User: The target is the pyridoxamine 5'-phosphate oxidase N-terminal domain-containing protein from Actinomycetes.

Target sequence: MTTWQQFAAEAPELAEGVRARLAATEHHVLATLRKDGSPRVSGTEAAFHGLDLTIGSMPGAVKARDLQRDPRFALHANPGAPSSMADGDAKVSGRAVEVEGEGKEGYRDPGQPPGDFHLFRLLLDDAVLTSVENDRLVVRMWRPGEGVRRVERT

Starting minibinder: MTLEEILEILEEIAEAYGVKEGKEGIDPAAVAEEFYKLLKKNGFSTISARFYAEDILEYMIEQ

Predicted complex (target, then binder):
């Protein structure tokens, strides 16, 4: 299983670091695939709802159509300004699964206009947290069942 | 307004500019600005309104 919950269970310290970066701002960078397979980037809201990492979209947004056609995604946390890398630079990738029906109503943001919307639960293939610690670049990587790998560079 | 009603108005704006017909001389920035204004009026934050204006226009162009 590649849920956020499974990630957090397998790599609790890394998951907390990634959660902190994704929670630090409302908007992040989403990579999706066009019909011809070429990459697209979009700004997106991302949120934790319970134990799920999710993204929402109003109808008519091209990122939602991309994910409906090909569920592969990458999500990069907003790097922030000023970027010190000390807090980390986080990204995840995997597959987005659309949530349908009444199960998504609890995910509606305060102030969101009424009516139907698209909601995707993110299933993870990998997570990466990159930071600068004592003048060293530290990369922490996770894949399901492989634990956390740590690489340092200068 | 509902999200569906908002989208319908965005489609009307795009139609008025000739976006779906591929009309030459269309100013995408002008269309996106009109999209942004409607989204802001309907409760979207500045950043979300800008992102959706661009995203929805891009979808209409790619249809």
């Amino acid at each position: 299983m590649t849920t956020w919950q499974q990630f957090a269970a397998e790599a609790p310290e890394l998951a907390e670091g990634v959660r902190a970066r994704l929670a630090a701002t409302e908007h992040h960078v989403l990579a999706t695939l066009r019909k011809d397979g070429s990459p697209r980037v979009s700004g997106t809201e991302a949120a934790f709802h319970g134990l799920d990492l999710t993204i929402g979209s109003m109808p008519g947004a091209v990122k939602a159509r991309d994910l409906q056609r090909d569920p592969r995604f990458a999500l990069h946390a907003n790097p922030g300004a000023p970027s010190s890398m000390a807090d980390g630079d986080a990204k995840v990738s995997g597959r987005a699964v659309e949530v349908e029906g009444e199960g998504k109503e609890g995910y509606r943001d305060p102030g969101q206009p009424p009516g139907d919307f698209h909601l995707f639960r993110l299933l993870l293939d990998d997570a990466v947290l990159t930071s600068v610690e004592n003048d060293r670049l530290v990369v922490r990587m996770w894949r399901p069942g492989e634990g956390v790998r740590r690489v340092e560079r200068t | 307004m509902t999200l569906e009603e908002i989208l319908e108005i965005l489609e009307e704006i795009a139609e008025a500019y000739g976006v779906k017909e591929g009309k030459e001389g269309i100013d995408p920035a002008a269309v996106a600005e009109e999209f942004y204004k409607l989204l802001k009026k309907n409760g979207f934050s500045t950043i979300s309104a800008r992102f959706y204006a661009e995203d929805i226009l891009e979808y209409m162009i790619e249809q």

All structures and outcomes here come from computation, not measurement.

Is the binder variant L3->I + F44->I + E62->Q expected to keep, gain or lose binding?

Reply: It is likely to lose heavily. Originally, binder L3 and F44 both rest against target M58 and P113, while E62 pairs with target R34 and R40. Glutamine lacks the charge for those salt bridges, but the variant has no reliable pose to show which mutation matters.

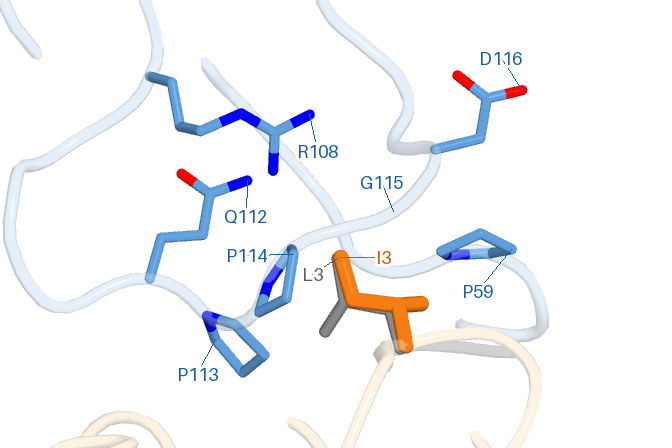
L3->I, with the old side chain gray, the new one orange, and target residues including P59, P113 and P114 blue. Each close-up shows one of several predicted models, with close polar atoms joined by dashes; some don't hold up in repeat predictions, and the text doesn't count them.

User: M1->F + I56->R: keep or toss?

Reply: Toss; predicted binding is far worse. Binder M1 only grazes the target, whereas I56 lies against target M58 and A61. Arginine plausibly suits that nonpolar patch poorly, though the variant cannot be placed with confidence.

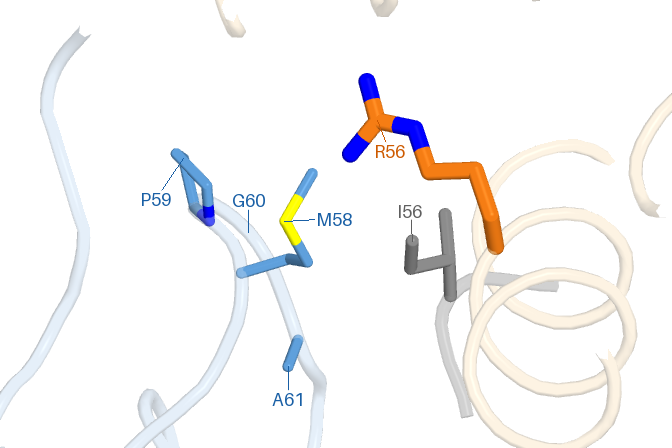
I56->R beside target M58 and A61.

User: Does S45->K + Y59->N impair binding?

Reply: No, it improves predicted binding and becomes the baseline. Binder loop residue S45 hardly reaches the target, but K45 forms a salt bridge with target E26. In helix 3, N59 retains tyrosine's hydrogen bond to target R65 and adds one to the target G60 backbone. Either mutation could account for the gain.

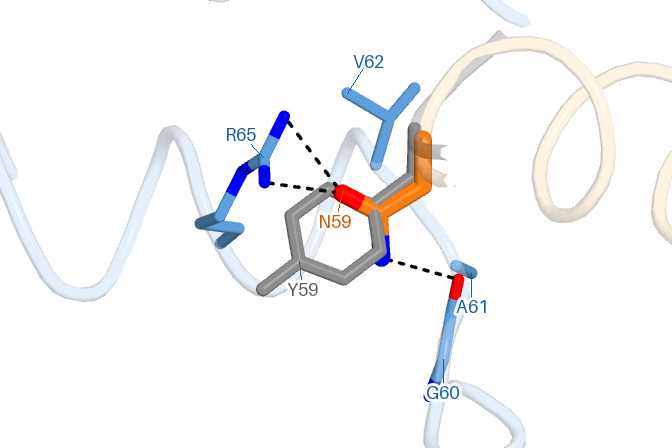
Y59->N beside target G60, V62 and R65.

User: Report the expected outcome of L3->F + E62->Y.

Reply: Likely much impaired relative to the baseline. In helix 1, F3 adds packing against target Q112 and F117, but Y62 gives up the salt bridges to target R34 and R40 and finds no lasting contact. That loss may outweigh the extra packing.

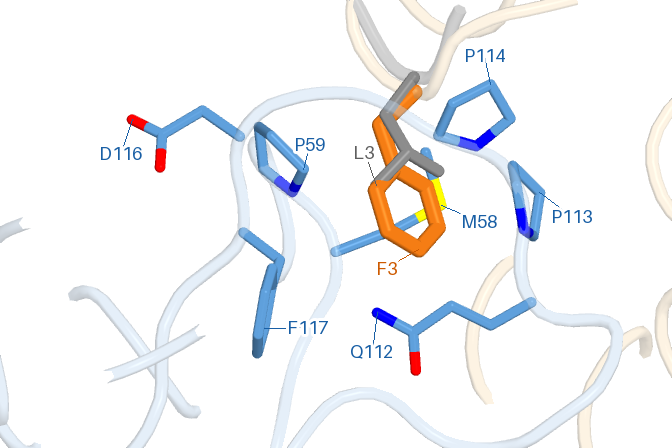
L3->F beside target Q112, P113 and F117.

User: Should L3->V + F51->W + E62->R keep, gain or lose binding?

Reply: A large loss is likely, and no dependable pose emerges. Valine shortens binder L3, tryptophan adds bulk where F51 meets target H27 and G43, and R62 reverses a charge facing two target arginines. Any of these could contribute.

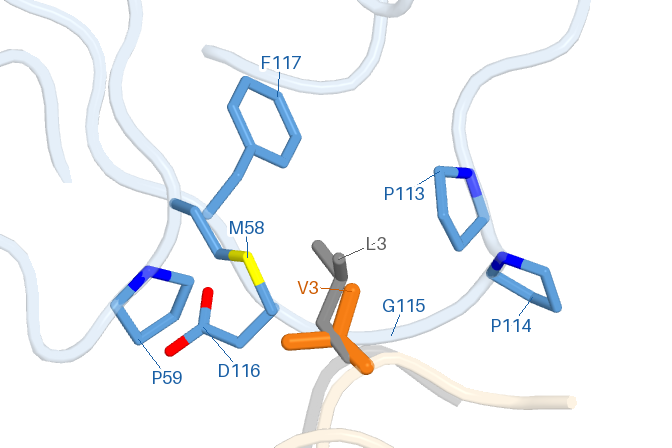
L3->V beside target M58, P59 and P113.

User: L3->M + S48->A + E62->R: keep or toss?

Reply: Toss; modelled binding worsens sharply. Binder M3 preserves leucine's contacts, but A48 cannot make serine's hydrogen bonds to target H27 and E45, and R62 loses both salt bridges. Binder E4 also comes close to the like-charged target D116. The damage appears mainly polar.

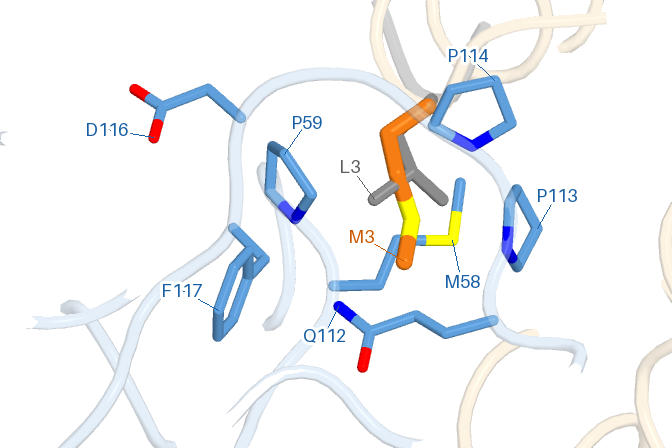
L3->M beside target M58, Q112 and P113.

User: Does L7->V + Y52->V impair binding?

Reply: Yes, severely, by prediction. In helix 3, Y52 hydrogen-bonds to the backbone of target G56 and M58 and lies against S57, M58 and A61. Valine retains only the M58 packing, probably being too short and nonpolar. Binder V7 also loses touch with target G60.

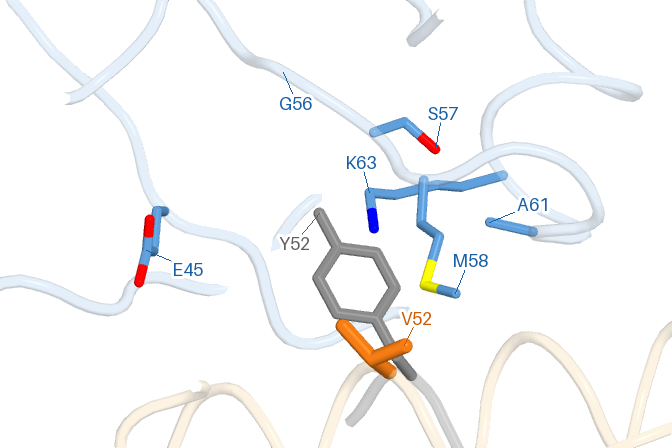
Y52->V beside target G56, S57 and M58.

User: Report the expected outcome of N42->I + Y52->F.

Reply: Likely far weaker than the baseline. Binder position 42 only brushes target P113 either way. F52 keeps the ring but loses the hydroxyl and its hydrogen bonds to the target backbone, suggesting that this site needs a polar tip.

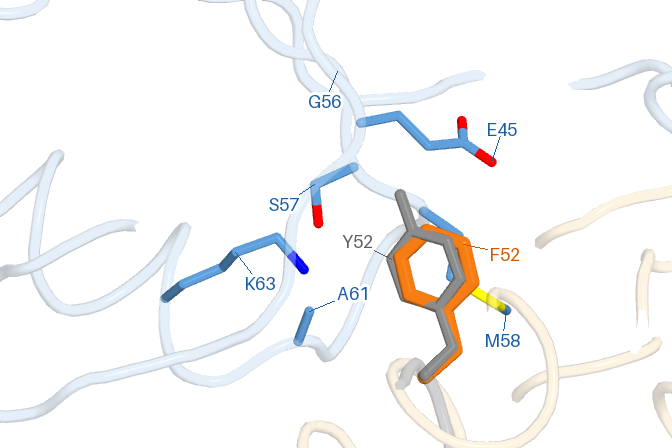
Y52->F beside target G56, S57 and M58.

User: Would F44->L + Q63->L keep, gain or lose binding?

Reply: It is likely to lose binding. Binder F44 spans target M58 and P113, while the smaller leucine reaches only P113. Binder L63 gains packing against target R65, apparently too little to compensate.

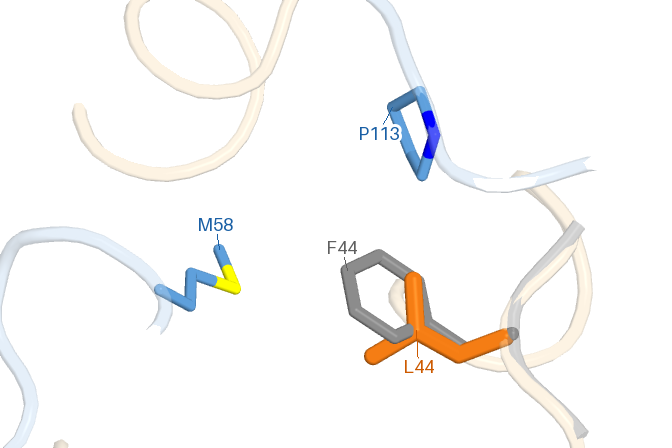
F44->L beside target M58 and P113.

User: L7->V + G43->S: keep or toss?

Reply: Toss; computed binding falls steeply, leaving no trustworthy pose. Binder L7 rests on target P59 and G60, while G43 skims target G111. Valine may pack less well, or the binder loop may need glycine's backbone freedom.

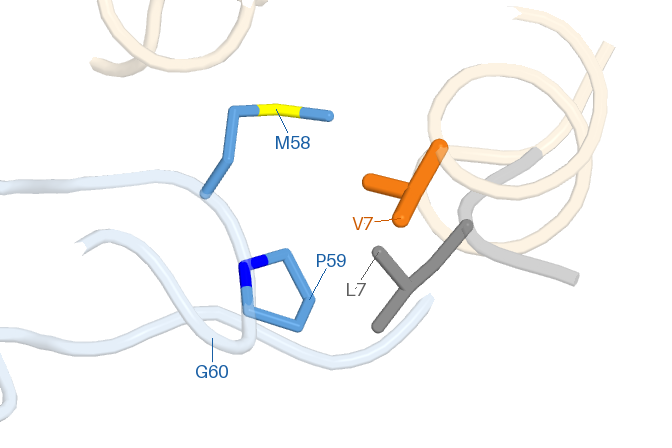
L7->V beside target P59 and G60.

User: Does F51->N + D55->S impair binding?

Reply: No, binding is predicted to improve, and both mutations join the baseline. Binder N51 stays against target G43 but leaves H27. Binder S55 gives up aspartate's salt bridge with target K63, and its hydroxyl bonds to the backbone of target V62 and K63. A small polar residue may fit that backbone better, although neither mutation is tested alone.

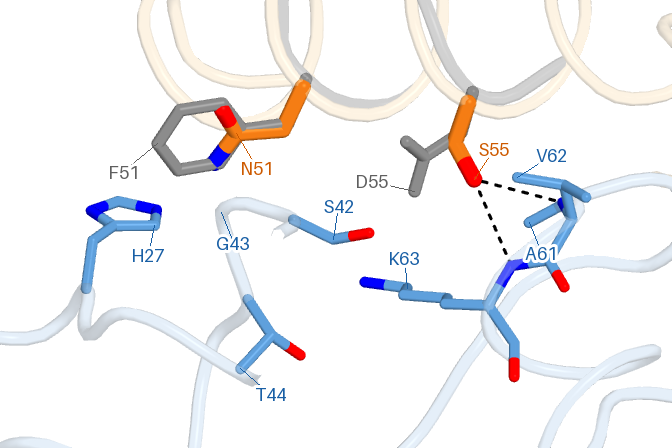
F51->N + D55->S beside target H27, G43, V62 and K63.

User: Report the expected outcome of E11->K + Y52->E.

Reply: Likely comparable to the baseline, so neither is carried forward. Binder position 11 stays off the interface. E52 retains a hydrogen bond to the target M58 backbone and adds a salt bridge with target K63, perhaps offsetting tyrosine's lost packing on target A61.

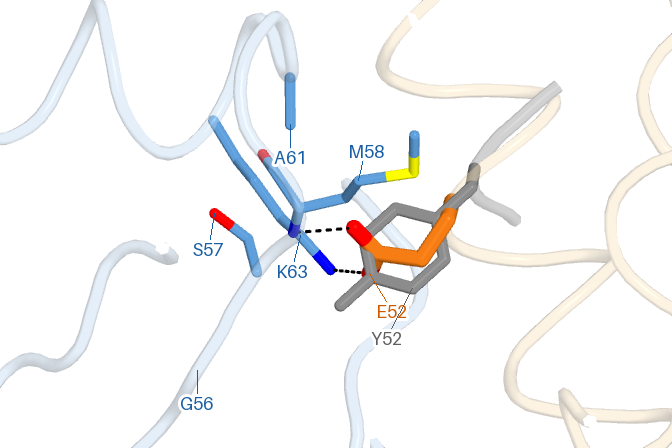
Y52->E beside target M58, A61 and K63.

User: Is M1->S + E58->M expected to keep, gain or lose binding?

Reply: It is likely to lose a great deal. Binder M1 is peripheral, but E58 in helix 3 pairs with target R34 and R40. Removing that charge is the likelier cause, though the variant's placement is too uncertain to tell.

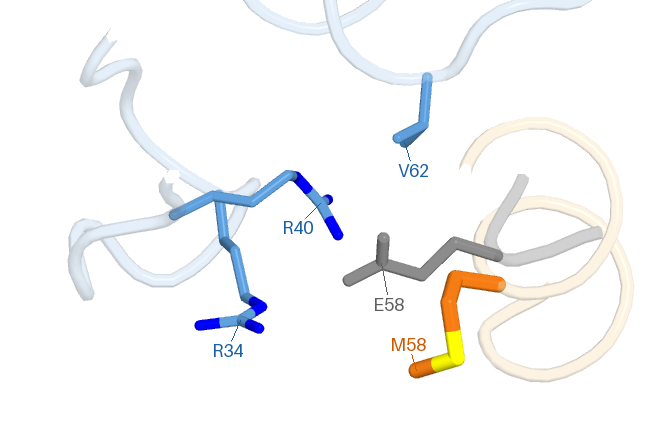
E58->M, overlaid on the baseline's pose, beside target R34, R40 and V62.

User: L3->S + P28->H + Y52->E: keep or toss?

Reply: Keep; predicted binding improves, and all three enter the baseline. Binder S3 loses leucine's packing on target P113 but adds a hydrogen bond to the target D116 backbone. E52 again pairs with target K63, and position 28 makes no stable contact. Since the earlier E52 variant only ties, S3 may be what helps, but an indirect effect of H28 remains possible.

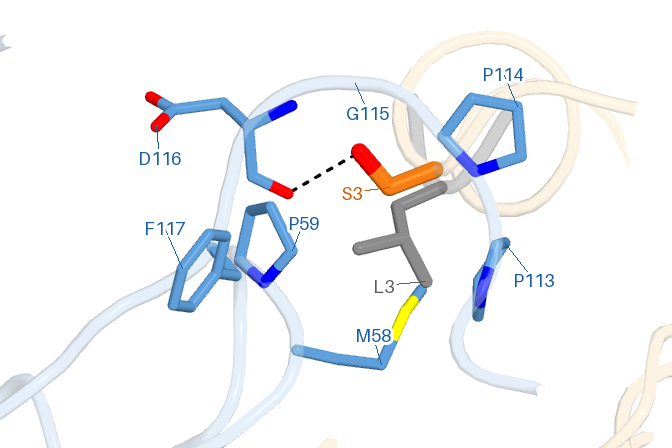
L3->S beside target P113, P114 and D116.

User: Does F44->H + E52->Q + E58->L impair binding?

Reply: Yes, modelled binding is badly impaired. Binder H44 keeps phenylalanine's contacts, but Q52 loses the salt bridge to target K63 and L58 the one to target R40. Both still pack as before, which points toward the missing charges.

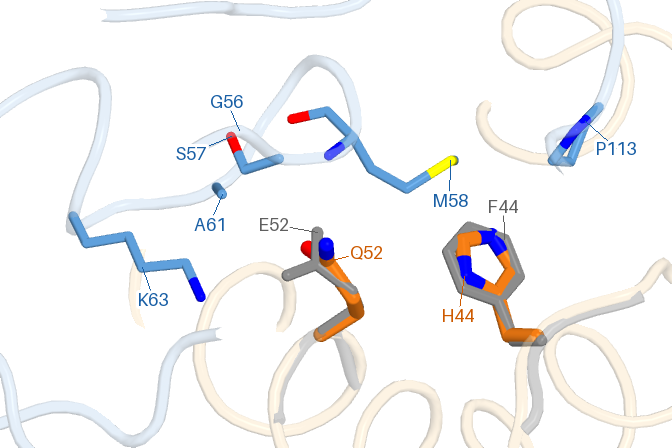
F44->H + E52->Q beside target M58, K63 and P113.

User: Report the expected outcome of G43->K + F44->Y.

Reply: Likely impaired relative to the baseline. Binder K43 scarcely meets target G111, like the glycine, and Y44 still covers target M58 and P113. The contacts do not explain the drop.

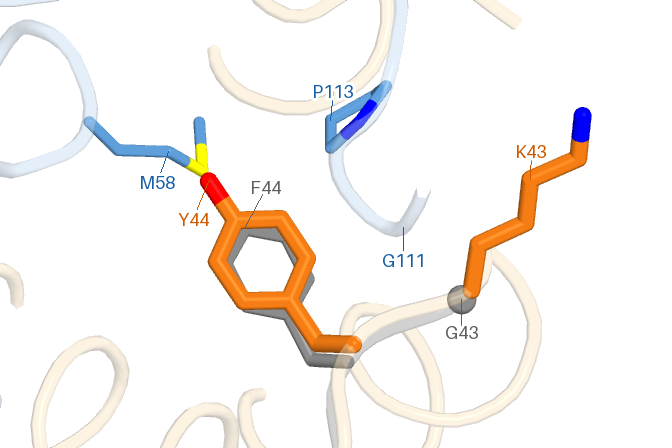
G43->K + F44->Y beside target M58, G111 and P113.

User: Should I47->T + S55->V keep, gain or lose binding?

Reply: A large loss is likely, with no convincing pose. Threonine offers less nonpolar surface where binder I47 meets target H27, and valine lacks the hydroxyl that links S55 to the target backbone. Either could be responsible.

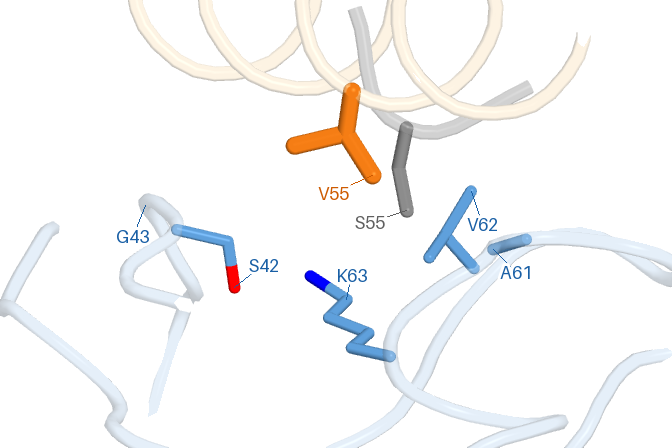
S55->V beside target A61, V62 and K63.

User: N51->W + E52->D: keep or toss?

Reply: Toss; expected binding is much worse. Binder W51 regains contact with target H27. D52 still pairs with target K63 but loses its packing on target S57 and M58 and the backbone hydrogen bond, so aspartate may be too short.

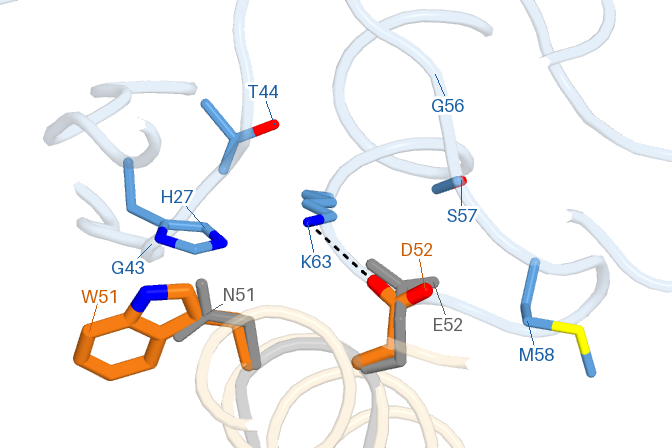
N51->W + E52->D beside target H27, S57, M58 and K63.

User: Which design is best overall?

Reply: The one carrying L3->S + P28->H + S45->K + F51->N + Y52->E + D55->S + Y59->N, which has a confident modelled interface and is predicted to bind far better than the start.

Its sequence: MTSEEILEILEEIAEAYGVKEGKEGIDHAAVAEEFYKLLKKNGFKTISARNEAESILENMIEQ

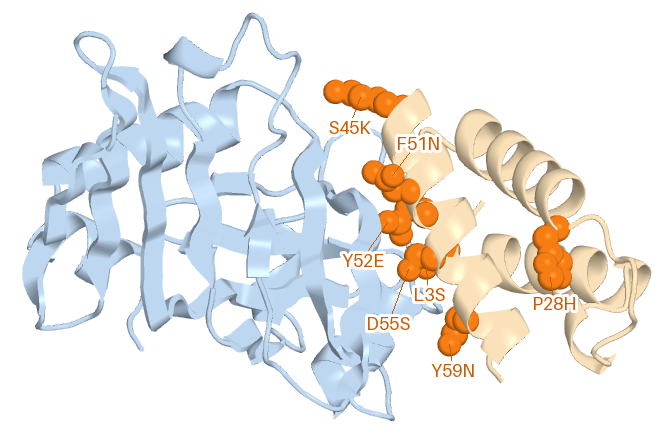
The whole final complex, with the target pale blue, the binder pale orange and side chains that differ from the start as orange spheres.

User: What does this target want from a binder?

Reply: The predictions favor a largely polar face on helix 3, although mutations come in groups and individual roles are inferred. Acidic binder E58 and E62 meet the target's R34 and R40 patch. Binder position 52 seems to need both length and a polar tip to reach the target M58 backbone: tyrosine or glutamate serves, and glutamate also pairs with target K63. Compact binder S48, S55 and N59 supply hydrogen bonds to target E45, R65 and the backbone of G60, V62 and K63.

They also favor nonpolar packing around target M58, P59 and P113, from binder I6, L7, L39, F44 and I56, with I47 against target H27. At the edges, binder S3 reaches the target D116 backbone and K45 pairs with target E26.

The predictions argue against removing the helix 3 acids, making position 52 short or nonpolar, stripping the hydroxyls from 48 and 55, charging 56, shortening L7, or altering binder G43 and F44.